# Tuning a nanobody against a plasmid stabilization protein

The target is a plasmid stabilization system family protein.

Target sequence: MSKNNFCLTVQAEQDIKDIWLYIAKGNPKAAEKIANLFEQAFLKLAANPDIGSKREDLTDKPVRFWLVYSYYIIYNPKTKPLQILRVISSYRDIKNNYL

Starting nanobody, numbered sequentially along the chain: EVQLVESGGGVVQPGGSLRLSCAASGFTISNYWLYWYRQAAGIERELIAAINTDGIRVYVDSVKGRFTISRDNSENTMYLQMNSLRAEDTGLYYCATRRFGPRQFSLSYWGQGTLVTVSS

Predicted complex (target, then binder):
């Protein structure tokens, strides 16, 4: 059984599902590519928790942001396993509305 | 211990129908998104259909309206109903799974494939 060093919140899980379905309506192969990119990013962030940006312009919460394609992965760098909090389009107004 | 086993492939004439099954053992499919891929000779394996845990189904354009993916969590099995088959549908058909859960996010389990041949 494989062991992953990250943990998705319920909200992050739903975010990823919504993104996948949104893309897959037009291009199922692109949706699978994006899902794979998210997984690789989660593993990278779990191994390197401090590489994302704090983005204090967006939130005062102790979280970091990592950009994949047009989506921000928002995570807590201090948890083990690494907690993935949200995956949100970079085109959205993120501020405190989504955290 | 974990297996996905496809069945239902065979030889069929153009315009015909086949139903593929993919039986899972060693895990339960209820928390998994389920996929059918196919591979024609000389071509990369391509996604053709998916069904998520809520039962929402998506298809590539080349099979839309002709193929139906479904799942039966109580039988731990997924299906692909293929109607109006064409010569270009010939290939190896694989089932695959992905877990979207709090501790795991990977395209983890693949079947060995079942051959579909559409020829006159």
């Amino acid at each position: 059984m494989s062991k992953n060093n990250f943990c998705l919140t319920v909200q992050a899980e739903q975010d990823i599902k919504d993104i996948w379905l949104y893309i897959a309506k037009g291009n199922p192969k692109a949706a699978e590519k994006i899902a794979n990119l998210f997984e690789q990013a989660f593993l990278k962030l779990a191994a390197n928790p401090d590489i994302g940006s704090k983005r204090e312009d967006l939130t005062d919460k102790p979280v970091r942001f990592w950009l994949v394609y047009s989506y921000y992965i928002i995570y807590n760098p201090k948890t083990k396993p690494l907690q993935i909090l949200r995956v949100i389009s970079s085109y959205r107004d993120i501020k405190n509305n989504y955290l | 211990e974990v297996q996905l086993v496809e069945s239902g492939g065979g030889v069929v004439q153009p315009g015909g129908s086949l139903r593929l099954s993919c039986a899972a053992s060693g895990f339960t499919i209820s928390n998994y998104w389920l996929y059918w891929y196919r591979q024609a000779a000389g071509i990369e394996r391509e996604l053709i259909a998916a069904i998520n845990t809520d039962g929402i189904r998506v298809y590539v354009d080349s099979v839309k309206g002709r193929f139906t993916i479904s799942r039966d969590n109580s039988e731990n099995t997924m299906y692909l109903q293929m109607n109006s088959l064409r010569a270009e549908d010939t290939g190896l058909y694989y089932c695959a799974t992905r877990r979207f859960g709090p501790r795991q996010f990977s395209l983890s389990y693949w079947g060995q494939g079942t051959l579909v041949t559409v020829s006159s």

All structures and outcomes here are computed predictions, and none has been tested in the lab.

## 1. Asn52→Lys + Val58→Phe

In the binder's CDR2 loop, Asn52 grazes target Leu21, while Val58 rests against target Trp20 and Ala24. The variant is far less likely to bind, by the model, than the starting design, which remains our reference.

No reliable binding pose emerges, so contacts cannot explain the loss. A charge beside a hydrophobic patch, or a ring too large for valine's space, could be responsible.

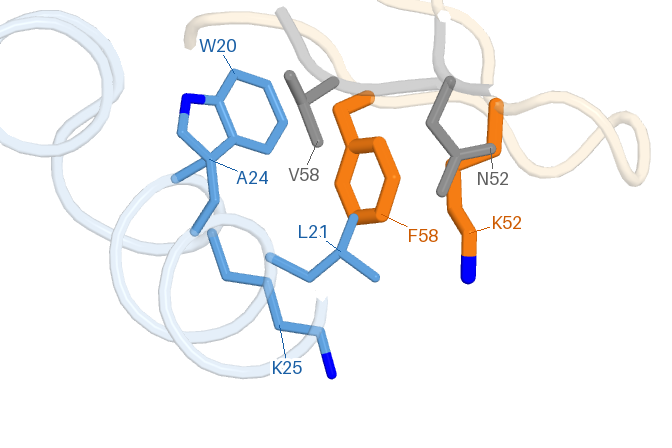
Val58→Phe and Asn52→Lys, with old side chains in gray, new ones in orange, and target Trp20, Leu21, Ala24 and Lys25 in blue. Dashes in these pictures mark polar contacts in a single prediction; the description keeps to bonds found in a majority of the models.

## 2. Thr53→Pro + Gly101→Ser

Thr53 in CDR2 brushes target Lys17, and Gly101 in CDR3 lightly touches target Leu8 and Glu13. The predicted effect is negative.

Pro53 makes no lasting contact, and Ser101 stays peripheral. Binder Pro102 loses its backbone hydrogen bond to target Leu8. Both mutations restrict the backbone, so either might shift a loop.

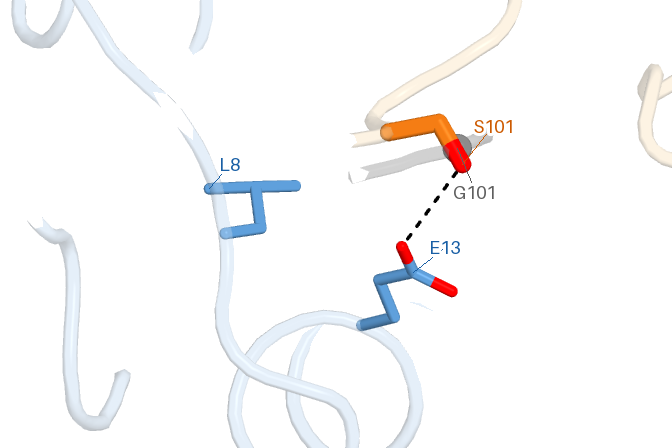
Gly101→Ser beside target Leu8 and Glu13.

## 3. Asn52→Phe + Arg103→Tyr

Asn52 sits at the edge of target Leu21, and Arg103 in CDR3 leans on target Pro81. The pair is predicted to be neutral, and the reference stays.

Phe52 settles against target Trp20 and Leu21, and binder Asp54 gains a salt bridge to target Lys17, but Tyr103 finds no stable partner. A gain in one loop may cancel a loss in the other.

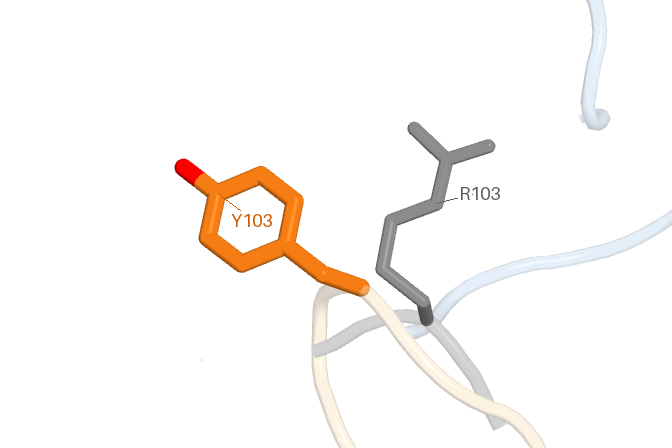
Arg103→Tyr, with the old binder overlaid on the new pose and no target residue near enough to draw.

## 4. Thr53→Val + Tyr59→Ile

Both CDR2 residues are peripheral, with Thr53 skimming target Lys17 and Tyr59 skimming target Pro28. The mutations are expected to reduce affinity.

The replacements keep those faint contacts. Although binder Asp54 pairs with target Lys17, CDR3 loosens: Pro102 loses its bond to target Leu8, and Phe105 loses contact with target Glu39 and Phe42. The local contacts don't explain this distant effect.

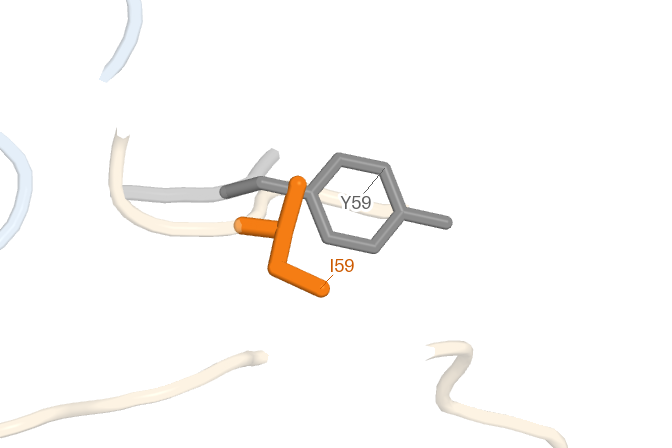
Tyr59→Ile, with no target residue close enough to show.

## 5. Gln104→Ser + Leu107→Asn

In CDR3, Gln104 just reaches target Ser2, and Leu107 grazes target Glu32 and Glu39. This variant is expected to be a weaker binder.

Ser104 brushes target Asn4 and Leu8, and the Asn107 backbone hydrogen-bonds to target Glu39. That gain may not repay the loss of the backbone bond between binder Pro102 and target Leu8.

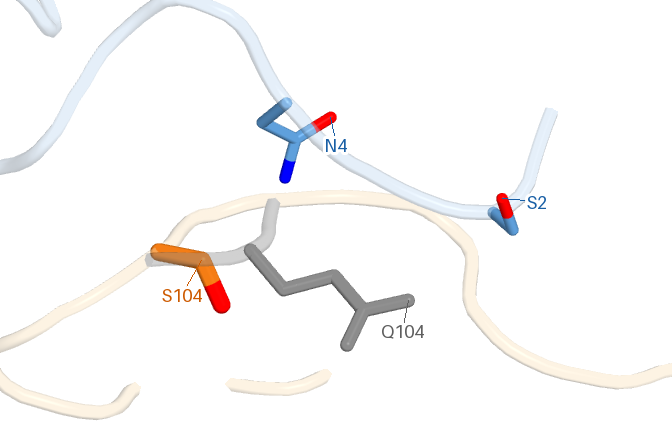
Gln104→Ser near target Ser2 and Asn4.

## 6. Asn52→Leu + Gly101→Ser

Asn52 makes only glancing contact with target Leu21, as Gly101 does with target Leu8 and Glu13. Together the mutations are expected to enhance affinity greatly, and both enter the new reference.

Leu52 nestles against Lys17, Trp20 and Leu21 on a target helix, while Ser101 only skims target Glu13. Binder Asp54 forms a salt bridge with target Lys17, Arg103 meets target Cys7, and the Leu107 backbone bonds to target Glu39.

Leucine plausibly covers this largely hydrophobic patch better than polar asparagine or charged lysine, and phenylalanine reached it too in variant 3. Still, neither mutation is tested alone.

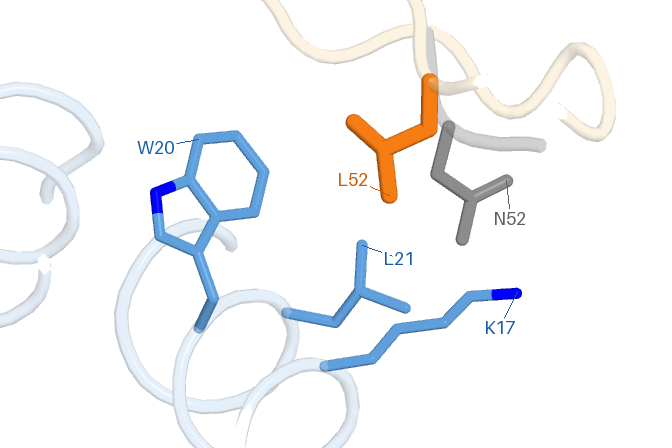
Asn52→Leu with target Lys17, Trp20 and Leu21.

## 7. Ala50→Ile + Leu107→Phe

Ala50 in CDR2 lies against target Trp20, and Leu107 bonds to target Glu39 through its backbone. The change is predicted to be deleterious.

Ile50 keeps target Trp20 and reaches target Glu32, but Phe107 loses the backbone bond, and binder Arg103 leaves target Cys7. The added bulk may nudge the binder out of position.

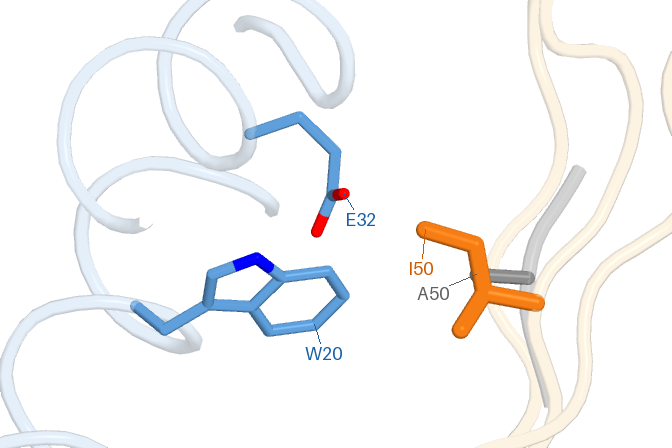
Ala50→Ile next to target Trp20 and Glu32.

## 8. Ser101→Asp + Leu107→Tyr

Ser101 lightly touches target Glu13, and Leu107 holds its backbone bond to target Glu39. By the model, this variant is much less likely to bind.

Tyr107 trades that bond for one to target Glu32, and binder Arg103 again leaves target Cys7. Asp101 places a negative charge near target Glu13, so repulsion may add to the cost.

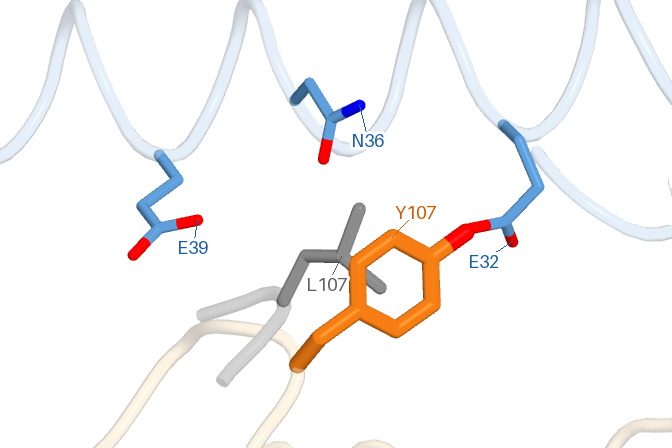
Leu107→Tyr with target Glu32, Asn36 and Glu39.

## 9. Gly55→Glu + Phe100→Val

Gly55 in CDR2 has no consistent target contact, while Phe100 in CDR3 presses against target Glu13 and Ile16. The predicted effect is positive, and this variant becomes the reference.

Glu55 stays clear of the target, and Val100 only grazes target Glu13. The gains lie further along CDR3, where Gln104 bonds to the backbone of target Phe6 and Phe105 reaches target Leu8. A smaller residue at 100 may let the loop settle, though Glu55 could also contribute.

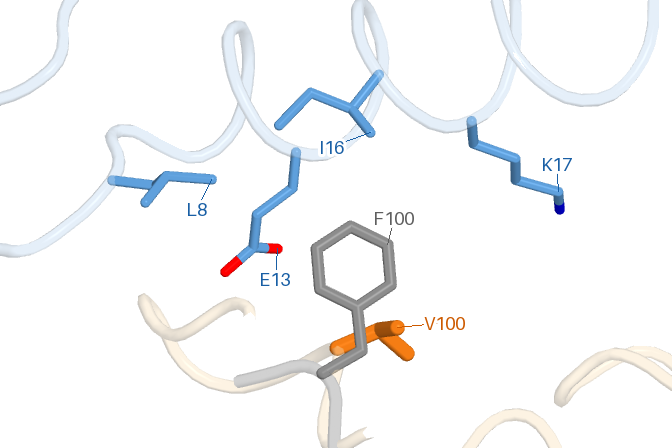
Phe100→Val with target Leu8, Glu13, Ile16 and Lys17.

## 10. Phe105→Tyr + Leu107→Asn

Phe105 sits among target Leu8, Ile16, Ala35, Glu39 and Phe42, and the Leu107 backbone bonds to that same glutamate. The mutations are expected to reduce affinity sharply.

Tyr105 keeps these neighbors, adds target Phe38 and bonds to the backbone of target Ala35, while Asn107 retains the backbone bond. However, binder Gln104 and Ser106 lose their hydrogen bonds to target Phe6 and Glu39, respectively. Fitting a hydroxyl into a mostly hydrophobic pocket may displace the loop, although Asn107 also appeared in the weaker variant 5.

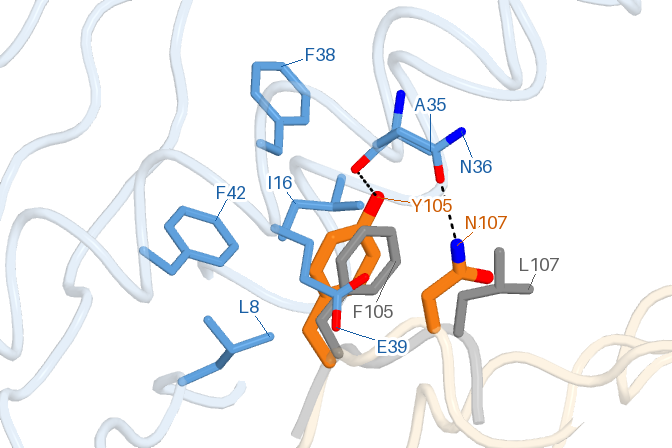
Phe105→Tyr and Leu107→Asn among target residues including Ile16, Ala35, Phe38, Glu39 and Phe42.

## 11. Ile56→Leu + Ser106→Pro

Ile56 in CDR2 rests on target Leu21, and Ser106 in CDR3 hydrogen-bonds to target Glu39. This combination is predicted to be strongly deleterious.

The model cannot place the binder with confidence, leaving no contacts to interpret. Proline lacks serine's hydroxyl and backbone NH and could bend the loop, but Leu56 cannot be ruled out.

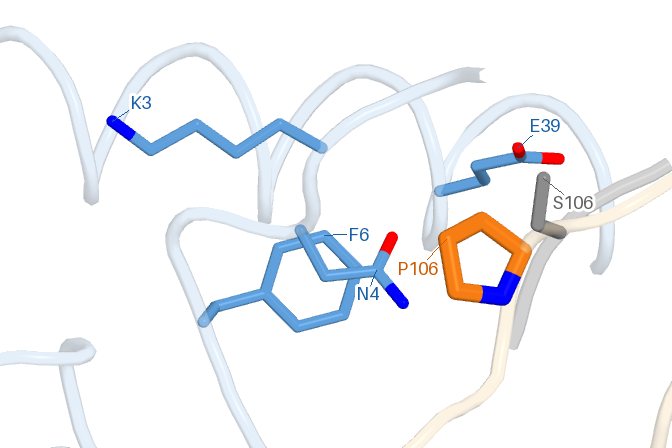
Ser106→Pro with target Lys3, Asn4, Phe6 and Glu39.

## 12. Ser101→Arg + Phe105→Ile

Ser101 skims target Glu13, while Phe105 fills the hydrophobic pocket. The result is expected to be a far weaker binder.

Of the pocket contacts, Ile105 keeps only target Phe42, and binder Leu107 loses its bond to target Glu39. Arg101 forms no salt bridge with target Glu13. Isoleucine is probably too short to replace the ring.

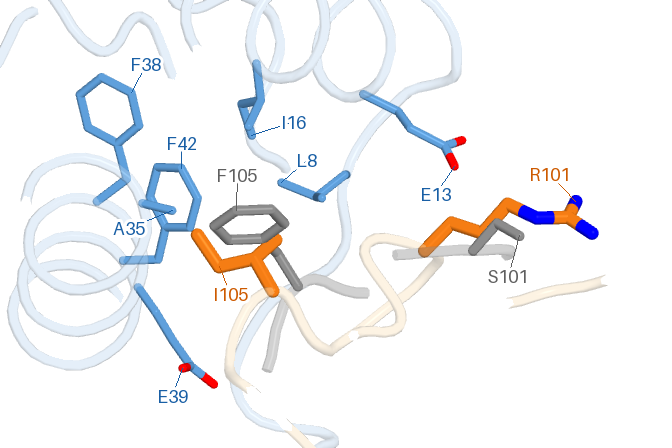
Phe105→Ile and Ser101→Arg with target residues including Glu13, Ile16, Glu39 and Phe42.

## 13. Tyr59→Leu + Arg103→Gln

Tyr59 brushes target Pro28. In the current reference, Arg103 lies against target Cys7, bonds to the backbone of target Leu8 through both main chain and side chain, and uses its backbone to bond to target Glu13. The predicted effect is strongly negative.

Leu59 has no regular contact, and Gln103 merely grazes target Phe6 and Cys7. Binder Pro102 takes over the backbone bond to target Leu8, but binder Gln104 and Ser106 lose their hydrogen bonds. Arginine may be what aligns CDR3 with this target strand.

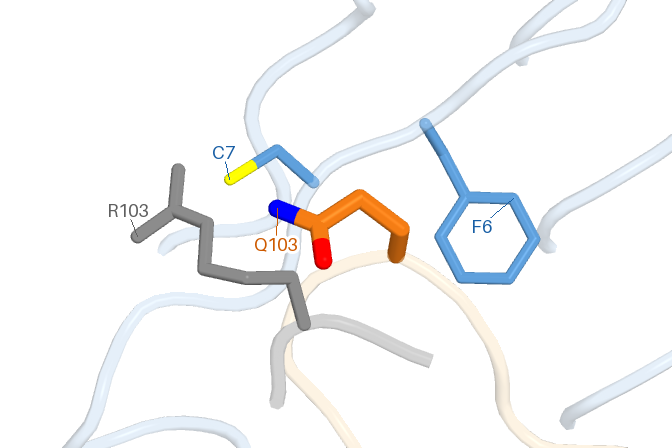
Arg103→Gln near target Phe6 and Cys7, with the old binder overlaid on the new pose.

## 14. Ser101→His + Phe105→Val

Ser101 borders target Glu13, and Phe105 spans the pocket from target Leu8 to Phe42. Binding becomes far less likely, by the model.

His101 remains peripheral. Val105 keeps target Ile16, Glu39 and Phe42 and adds a backbone bond to the glutamate, but misses target Leu8 and Ala35. Framework contacts around target Lys29 also rearrange. As with isoleucine, an underfilled pocket is plausible, though both variants also change position 101.

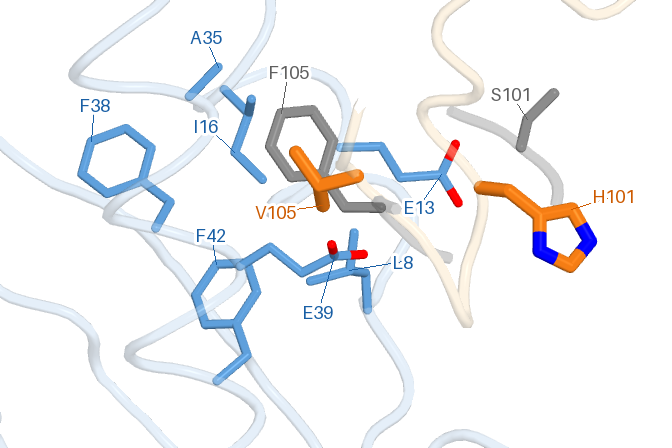
Phe105→Val and Ser101→His with target residues including Leu8, Glu13, Ala35 and Phe42.

## 15. Ile56→Met + Arg103→Phe

Ile56 contacts target Leu21, and Arg103 engages target Cys7, Leu8 and Glu13. A large reduction in affinity is expected.

Met56 still meets target Leu21 and Phe103 still meets target Cys7, but arginine's hydrogen bonds vanish, as does the bond from binder Gln104 to target Phe6. Hydrophobic contact seems a poor substitute, even with binder Pro102 bonding to target Leu8.

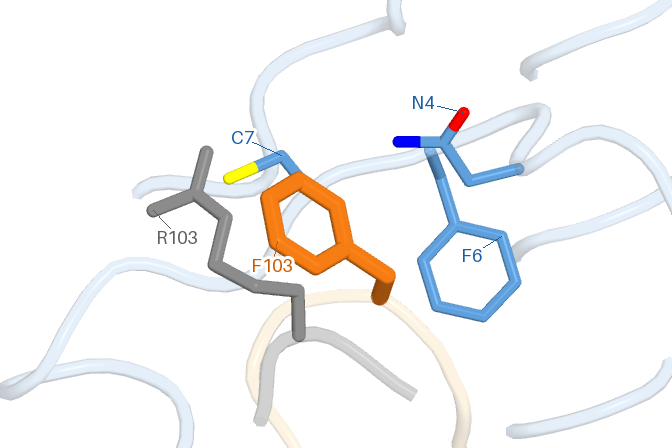
Arg103→Phe beside target Asn4, Phe6 and Cys7.

## 16. Asp54→Gly + Gln104→Ser

Asp54 forms CDR2's salt bridge with target Lys17, and Gln104 bonds to the backbone of target Phe6. The pair is predicted to be deleterious.

Both interactions disappear, and binder Arg103 lets go of target Leu8. New backbone bonds from binder Thr53, Pro102 and Arg103 apparently fail to compensate. Glycine offers no charge, and serine may be too short to bond to the strand.

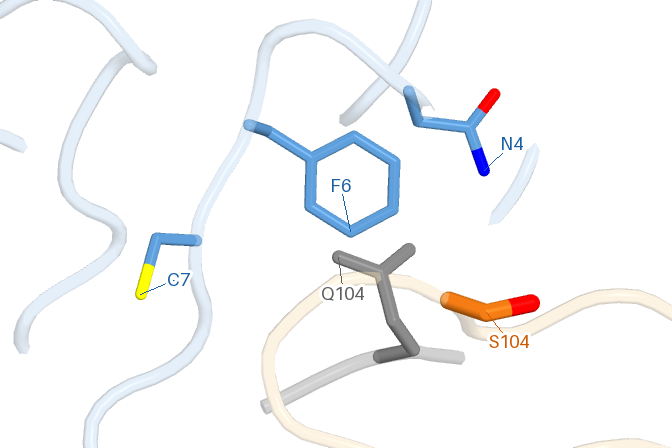
Gln104→Ser with target Asn4, Phe6 and Cys7.

## 17. Ser101→Ala + Arg103→Ser

Ser101 just reaches target Glu13, while Arg103 runs along target Cys7 and Leu8. This variant is expected to be a much weaker binder.

Ala101 touches little, and Ser103 makes only a backbone bond to target Asn4. Binder Gln104 loses its bond to target Phe6, and Phe105 slips from target Leu8 and Phe42. This again suggests that arginine organizes the surrounding loop.

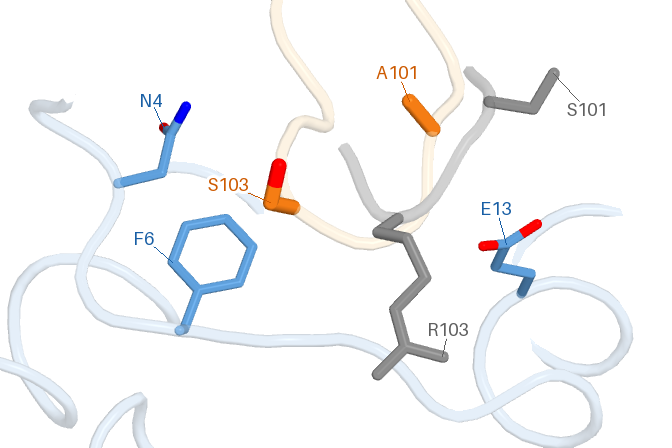
Arg103→Ser and Ser101→Ala with target Asn4, Phe6 and Glu13.

## 18. Pro102→Gly + Ser106→Arg

Pro102 grazes target Glu13, and Ser106 hydrogen-bonds to target Glu39. The predicted effect is negative.

Gly102 stays peripheral. Arg106 lies against target Glu39 without forming a salt bridge, and binder Phe105 loses contact with target Leu8 and Glu39. Extra flexibility at 102 or extra bulk at 106 could unseat the ring.

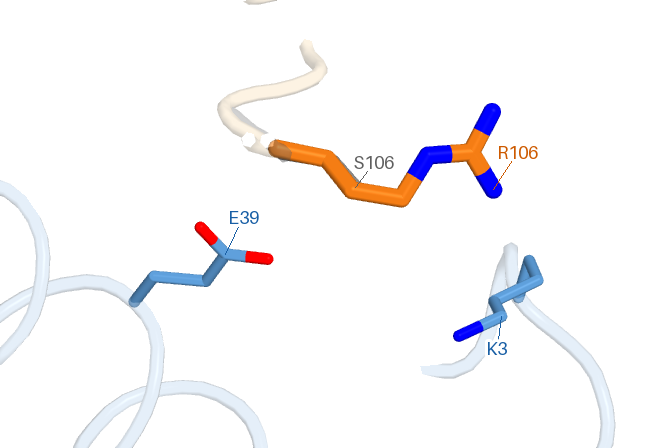
Ser106→Arg near target Lys3 and Glu39.

## What the predictions favor

The best design is variant 9, carrying Asn52→Leu + Gly55→Glu + Phe100→Val + Gly101→Ser. By the model, it is far more likely to bind than the start, and its interface is predicted with confidence.

Final sequence: EVQLVESGGGVVQPGGSLRLSCAASGFTISNYWLYWYRQAAGIERELIAAILTDEIRVYVDSVKGRFTISRDNSENTMYLQMNSLRAEDTGLYYCATRRVSPRQFSLSYWGQGTLVTVSS

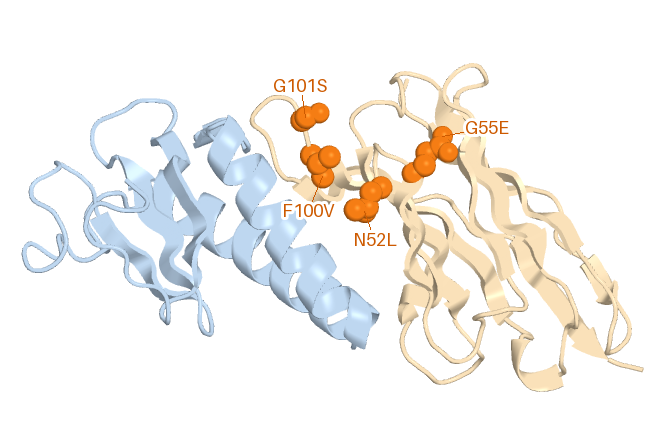
The final complex, with the target in pale blue, the binder in pale orange and side chains that differ from the start as orange spheres.

Because mutations come in pairs, preferences at single positions are inferences. In CDR3, the predictions favor Phe105 in the hydrophobic pocket, long hydrogen-bonding Arg103 and Gln104 along the target strand, and Ser106 and the Leu107 backbone facing target Glu39. Modest side chains suffice at binder positions 100 and 101.

Around target Trp20 and Leu21, they favor a hydrophobic surface built from binder Trp33, Ala50, Leu52, Ile56 and Val58, with acidic Asp54 pairing with target Lys17. Other contacts go untested: binder Arg98 bridges target Glu32 and Glu39, Tyr35 bonds to target Glu32, and framework Glu46, Leu47 and Val60 cover target Pro28 and Lys29.

The predictions argue against shrinking binder Phe105 or making it polar, replacing Arg103 once it grips the strand, and shortening Gln104. They also discourage extra bulk at binder positions 50, 58 and 107, charge at 52 or 101, and proline at 53 or 106.